# Shaping a minibinder around a phenylalanine on an ACB domain

A phenylalanine at the start of a helix is the landmark of this site on a Streptomyces ACB domain-containing protein. Just before it runs a loop bearing a leucine, and nearby helices mix charged and nonpolar side chains.

Target sequence: MSVGLDNPEFAQAAENIKRLTDTPDTDTRLKLYAYFQQAIIGDASTHAPAGTLDFAAKAKWHAWNEVRGMDQSEATLKYIELAKAVLQR

Starting design, a 90-residue minibinder: ESLKERVERLKAKVIRIFDRFMEEAAKFPTEAFFGVISDEEVEEISSLGRMVESVDDDEIKLALLERLLEIFTSLRERFERFIREEEEEQ

This is the structural model for those sequences.
């Protein structure tokens, strides 16, 4: 199975999510972000962003760090599954 | 203490509380974190943080930082209660 953007289903799901006008709640958006980053890059950096008032950056890192160790093929499937559920709301 | 010095002191305090809170929250699943904070609070925190960095008026910066301090203090207390309850179940 192709991973990340080399997977056509993943790439299409990401494009469809980007076009949403009725955005899901924050927890769901962060899970989508986390699976996306894990599928494309792998593990988050070892250090959370610090010394800033940028809540979004800190929250994004925490969500991504939660899936540390998940392989890219699993993250690819998890992203697709969650994206389909969101798109069918 | 000048107004500018008060802004910097309060900003450093807010950042320290925020960083410490996020470090503790990282030990738990994100579902636990979103169990103690509402979507409205997430949006308010994000907006206030952006405004602190964009406005030039120090009195406005202080008001924004005081509001952030209120929110983080409340959030920390709620999360600390959550942690204690989890430890008591162990």
């Amino acid at each position: 199975m192709s991973v990340g953007l080399d997977n056509p289903e993943f790439a299409q799901a990401a494009e469809n999510i980007k076009r949403l006008t009725d955005t899901p709640d924050t927890d769901t958006r962060l899970k989508l972000y986390a699976y996306f980053q894990q599928a494309i890059i792998g593990d988050a950096s070892t250090h959370a962003p610090a010394g800033t008032l940028d809540f979004a950056a800190k929250a994004k890192w925490h969500a991504w760090n939660e899936v540390r160790g998940m392989d890219q093929s699993e993250a690819t499937l998890k992203y697709i599954e969650l994206a389909k559920a969101v798109l069918q709301r | 203490e000048s107004l500018k010095e008060r802004v910097e002191r309060l900003k450093a305090k807010v950042i320290r509380i925020f960083d410490r809170f996020m470090e503790e929250a990282a030990k738990f699943p994100t579902e636990a974190f979103f169990g103690v904070i509402s979507d409205e609070e997430v949006e308010e925190i994000s907006s206030l943080g952006r405004m602190v960095e964009s406005v030039d008026d120090d009195e406005i910066k202080l008001a924004l930082l005081e509001r952030l301090l209120e929110i983080f203090t409340s959030l920390r207390e709620r999360f600390e209660r959550f942690i204690r309850e989890e430890e008591e179940e162990q």

All structures and outcomes here come from computed predictions of the interface, not from binding measurements.

Target residues are labelled as such, and all others belong to the binder. Initially, F18, F33, V42 and I45 surround target F55, while K11, I15, F18 and V52 meet target L53. Each new design modifies the working design, the highest ranked so far.

## The leucine loop and the neighboring helices

Design 1, K11->P + V52->N, ranks far lower than the start. Both original side chains touch target L53, and the altered binder cannot be placed reliably. Proline may disrupt helix 1, and polar asparagine is an unlikely partner for leucine. The start remains the working design.

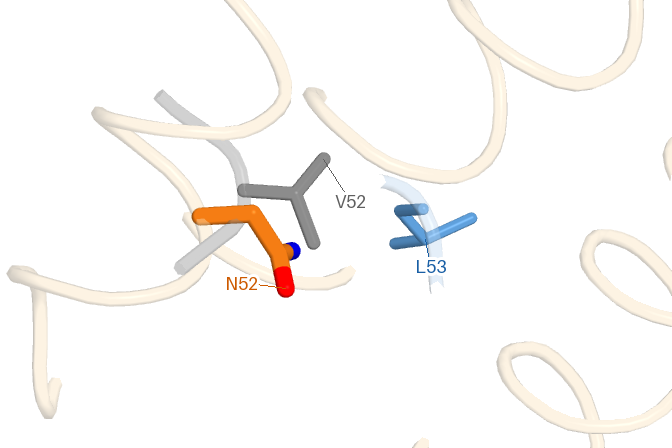
V52->N beside target L53, with the old side chain gray, the new one orange and the target's residues blue. Only one of the repeated predictions is pictured each time, with dashes for its possible hydrogen bonds; the description keeps to bonds found in a majority of the models.

Design 2, M22->F + T30->I + S46->I, gives a predicted gain and becomes the working design. F22 adds target A59 to methionine's contacts with target K58 and H62. I30 loses a hydrogen bond to target E66 but keeps the backbone one and reaches target H62. I46 rests against target F55, which serine only grazes. Broader nonpolar contact plausibly helps, though no single change can take the credit.

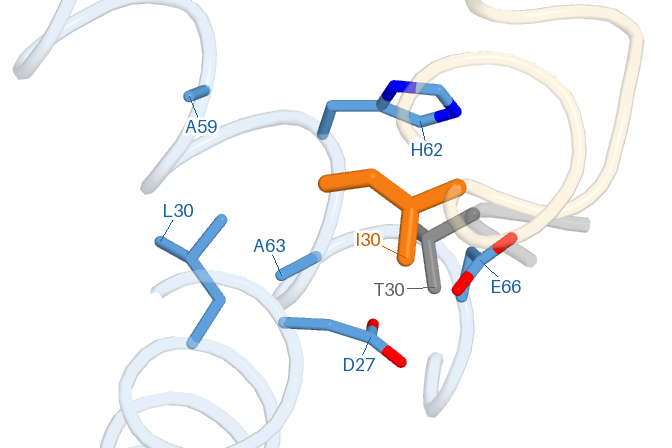
T30->I among target D27, L30, A59, H62, A63 and E66.

Design 3, F34->Y + V52->E, is a poorer predicted binder and is dropped. Tyrosine keeps the contacts with target T26 and L30, whereas E52 loses valine's hold on target L53. Putting a charge by that leucine may be the cost.

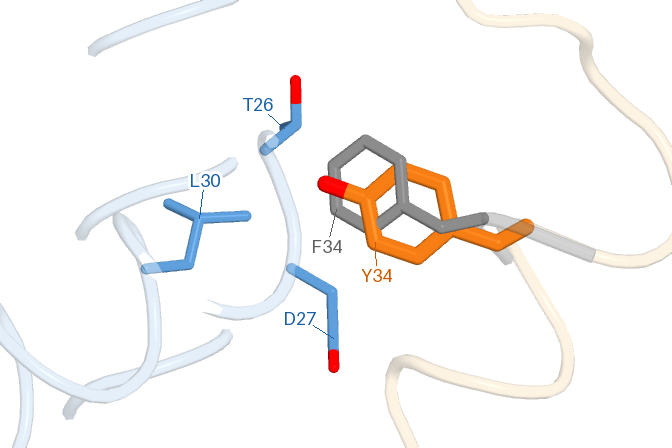
F34->Y near target T26, D27 and L30.

Design 4, I15->D + I46->V, brings a large predicted loss and is set aside. I15 normally lies against target G51 and L53, and I46 against target F55. With one charged and the other shortened, no dependable complex emerges, perhaps because both nonpolar patches lose cover.

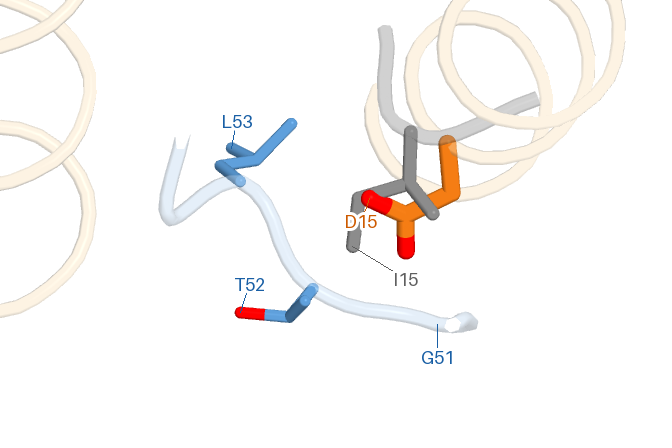
I15->D beside target G51, T52 and L53.

## The first helix and target K58

Design 5, D19->S + F28->M, ranks far lower and is discarded. In the working design, D19 touches target A50, hydrogen-bonds to the backbone of target G51 and forms a salt bridge with target K58, while F28 has a backbone hydrogen bond to target H62. The new binding geometry is uncertain, but neutral serine cannot supply the salt bridge.

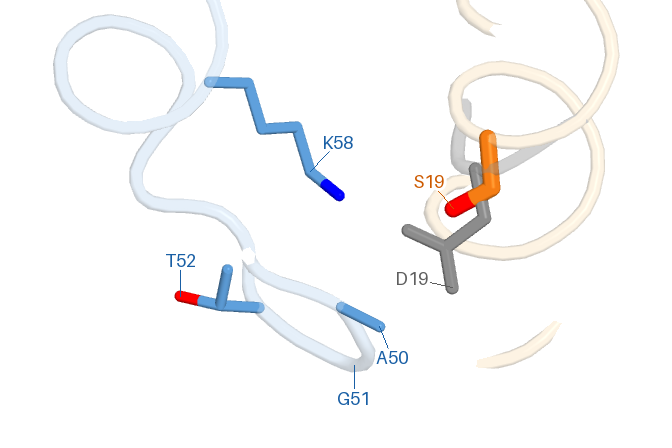
D19->S with target A50, G51, T52 and K58.

Design 6, F22->M + L65->V, ranks about level, so the working design stands. M22 keeps contact with target H62 but not target K58 or A59, and V65 gives up a marginal touch on target L53. Contacts gained elsewhere, including a hydrogen bond from D39 to the backbone of target T26, may compensate.

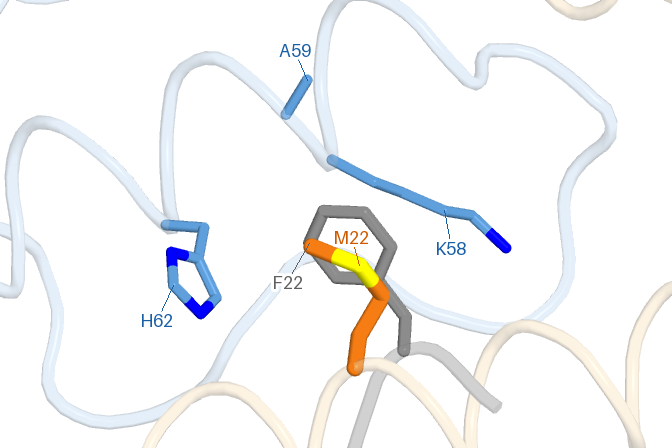
F22->M facing target K58, A59 and H62.

Design 7, D19->F + F34->V + L65->F, is predicted to diminish binding greatly and is not kept. Its placement is unresolved. Phenylalanine cannot reproduce D19's polar bonds, valine has less reach toward target T26 and L30, and position 65, at the fringe of target L53, gains bulk. Any of these could contribute.

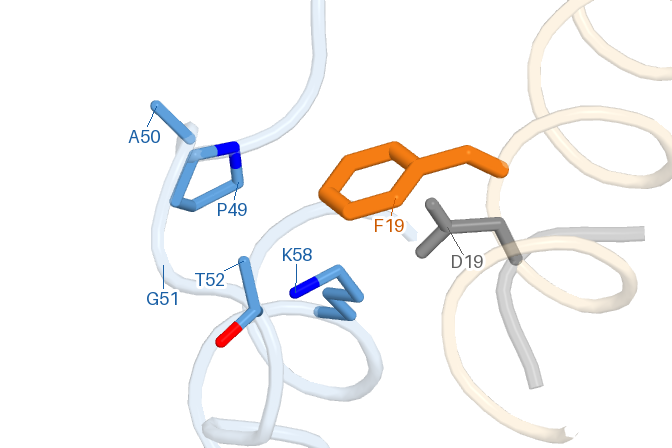
D19->F with target P49, A50, G51, T52 and K58.

Design 8, K11->V + D19->H + I45->K, is a far poorer predicted binder and is also dropped. No trustworthy arrangement is found. K11 only skims target L53 in the working design, so likelier causes are removing the negative charge by target K58 and replacing a nonpolar partner of target F55 with lysine.

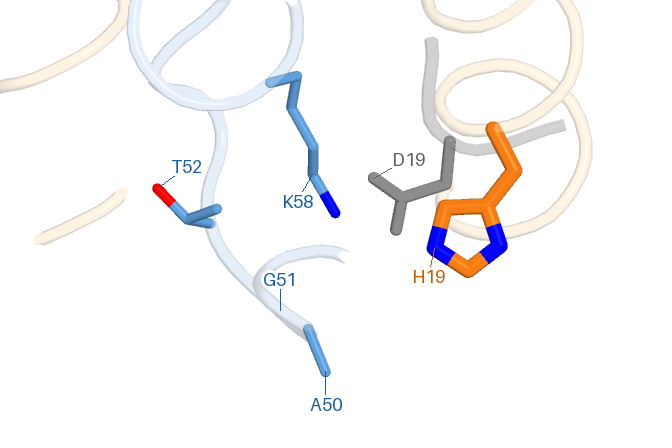
D19->H near target A50, G51, T52 and K58.

Design 9, V14->K + F18->A, produces a large predicted loss, leaving the working design unchanged. F18 spans target L53, F55 and K58, while V14 just brushes target L53. The variant has no clear docking position. Alanine probably leaves a central hollow, and lysine may bring unwelcome charge beside it.

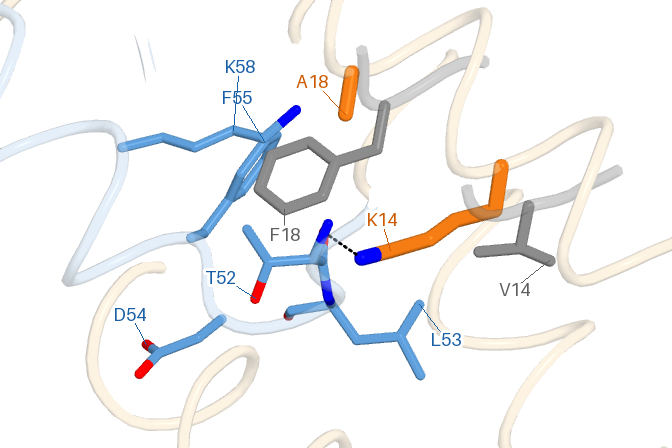
V14->K + F18->A with target T52, L53, D54, F55 and K58.

Design 10, I15->T + F18->M, is predicted to boost binding and is carried forward. Flexible, nonpolar M18 preserves the ring's contacts with target L53, F55 and K58. T15 stays against target G51 and trades target L53 for target T52. Elsewhere, E43 gains a salt bridge with target R29, and backbone hydrogen bonding to target H62 passes from F28 to A25 and A26. This suggests that the binder settles differently, though the two changes cannot be separated.

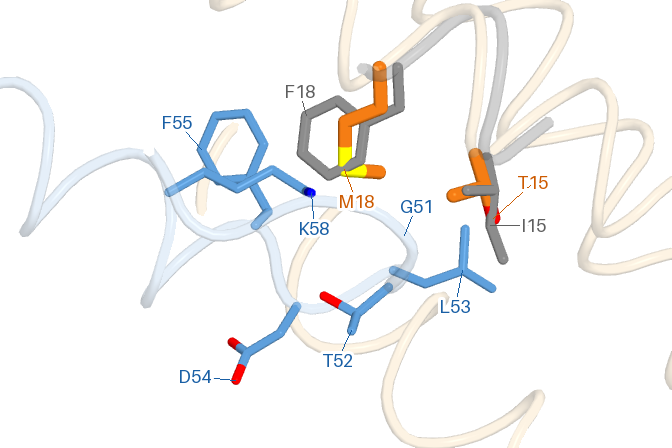
I15->T + F18->M with target G51, T52, L53, D54, F55 and K58.

## The second helix and the rim of target F55

Design 11, E31->S + F34->L, ranks higher and becomes the working design. E31 has a salt bridge with target K31 but sits near the like charges of target D27 and E66, whereas serine makes no lasting contact. L34 retains target D27 and L30 while releasing target T26. Relief of repulsion, a better fit for leucine, or both may be responsible.

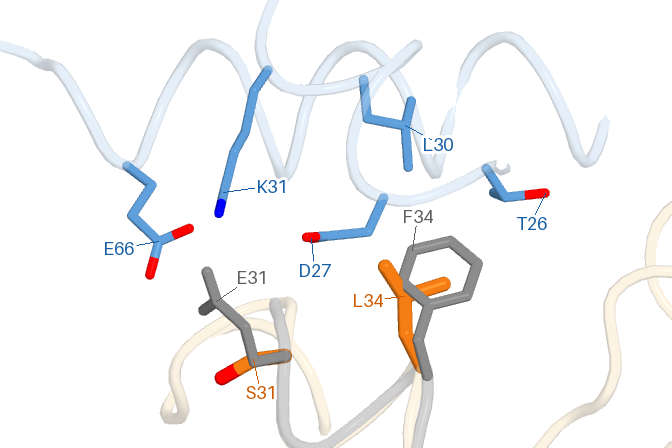
E31->S + F34->L among target T26, D27, L30, K31 and E66.

Design 12, F28->R + F72->L, is a better predicted binder and is adopted. R28 keeps the backbone hydrogen bond to target H62 and adds no salt bridge. L72 largely withdraws from target F55, while I37, I46 and L75 come into contact with it. The smaller side chain may let these neighbors close around the ring.

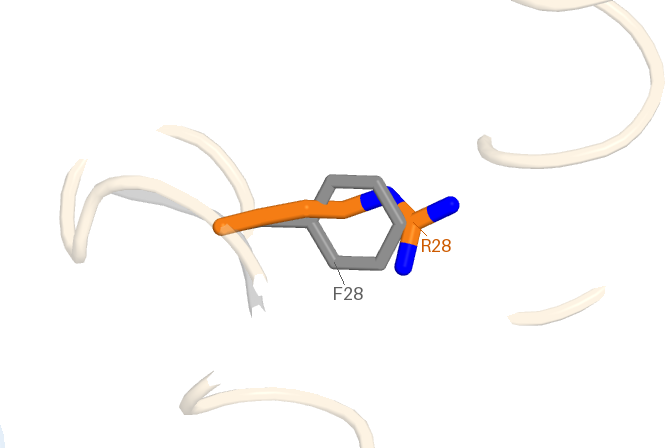
F28->R, with no target residue near enough to be drawn.

Design 13, F22->V + I37->L, yields a predicted loss and is set aside. F22 reaches target F55, K58 and A59, but valine meets only the lysine. L37 still touches target F55, although V42 and L75 no longer do. Since methionine is tolerated at position 22 in design 6, valine may simply be too short or too branched.

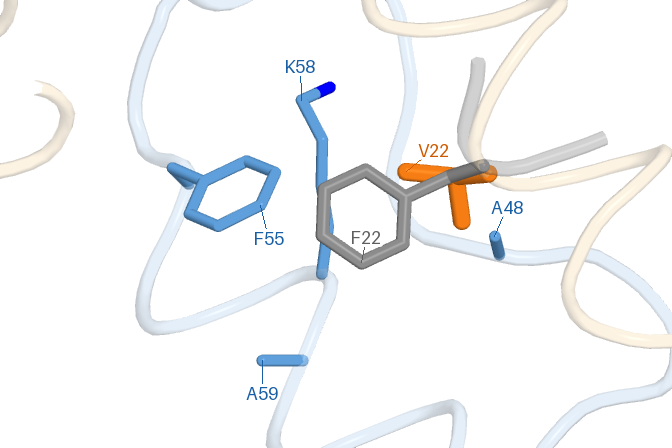
F22->V with target A48, F55, K58 and A59.

## The patch around target T26 and L30

Design 14, L34->F + D39->E, ranks lower and is not kept. F34 regains target T26, and E39 adds a hydrogen bond to that residue's backbone but approaches the negative charge of target D25. Meanwhile I37, V42 and L75 lose target F55, which may outweigh the added contacts.

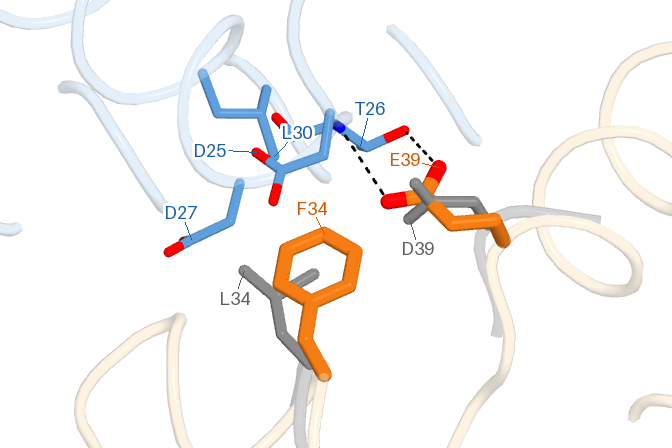
L34->F + D39->E beside target D25, T26, D27 and L30.

Design 15, L34->F + I83->V, is predicted to diminish binding and is dropped. F34 again adds target T26, while I37 and L75 part from target F55. Neither residue at position 83 contacts the target consistently, so the ring is the likelier cause, though an effect within the binder's fold remains possible.

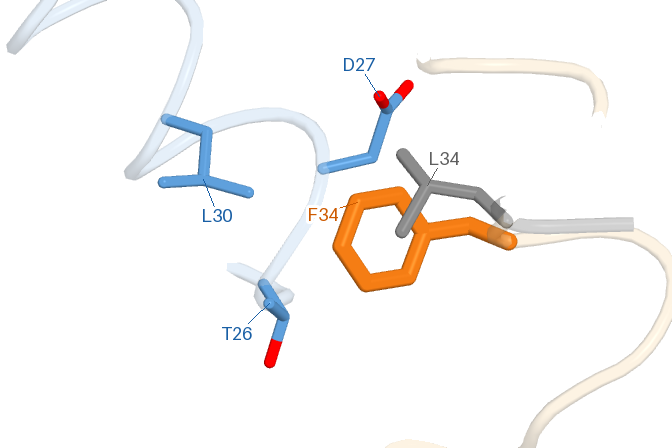
L34->F facing target T26, D27 and L30.

Design 16, V14->T + L34->F + E53->S, is a poorer predicted binder and is discarded. T14 still meets target L53, and S53 loses only a faint touch there. F34 reaches target T26, but I37 leaves target F55, K11 leaves target L53, and R28 loses its bond to target H62. The recurring loss at I37 suggests that the larger residue at position 34 disturbs the neighboring loop.

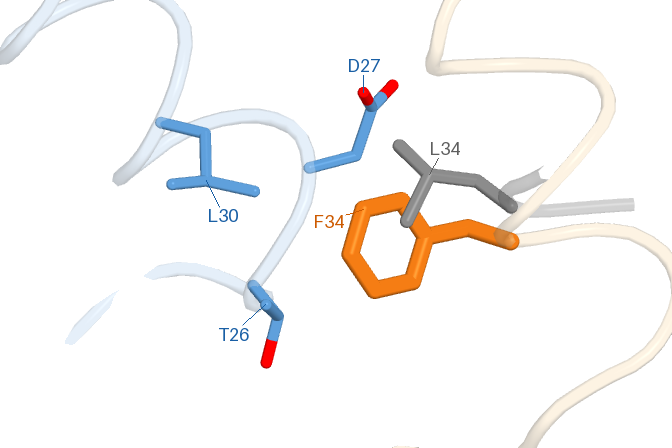
L34->F with target T26, D27 and L30.

## The whole interface

Design 12 is the best overall, ranking far higher than the start with a confidently predicted interface. It carries I15->T + F18->M + M22->F + F28->R + T30->I + E31->S + F34->L + S46->I + F72->L.

Final sequence: ESLKERVERLKAKVTRIMDRFFEEAAKRPISAFLGVISDEEVEEIISLGRMVESVDDDEIKLALLERLLEILTSLRERFERFIREEEEEQ

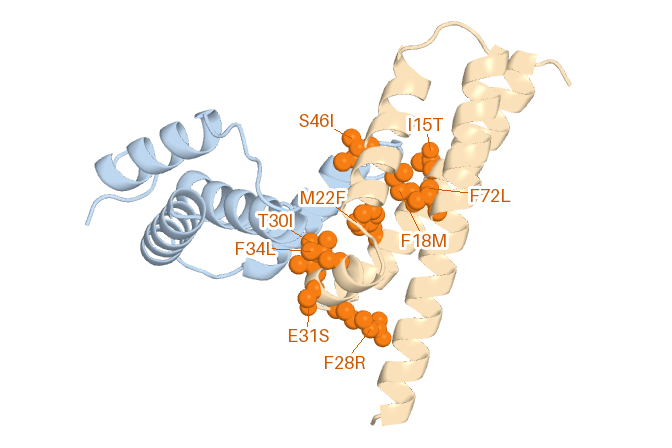
The final complex, with the target pale blue, the binder pale orange and side chains that differ from the start as orange spheres.

Because changes always come in groups, preferences at single positions are inferences. The predictions favor a nonpolar enclosure for target F55, built from M18, F22, F33, I37, V42, I45, I46 and L75, with long or aromatic side chains at 18 and 22. Target L53 suits nonpolar neighbors such as V14 and V52, while threonine fits against the target loop at position 15.

Around this core, they favor aspartate at 19 for target G51 and K58, isoleucine at 30 against target H62 and A63, a small neutral residue at 31, and leucine over an aromatic ring at 34. Backbone hydrogen bonds to target H62, D39's bond to target T26 and E43's salt bridge with target R29 complete the rim. They disfavor proline within helix 1, new charges on the nonpolar patches, short side chains at 18 or 22, and extra rim contacts that come at the expense of enclosing target F55.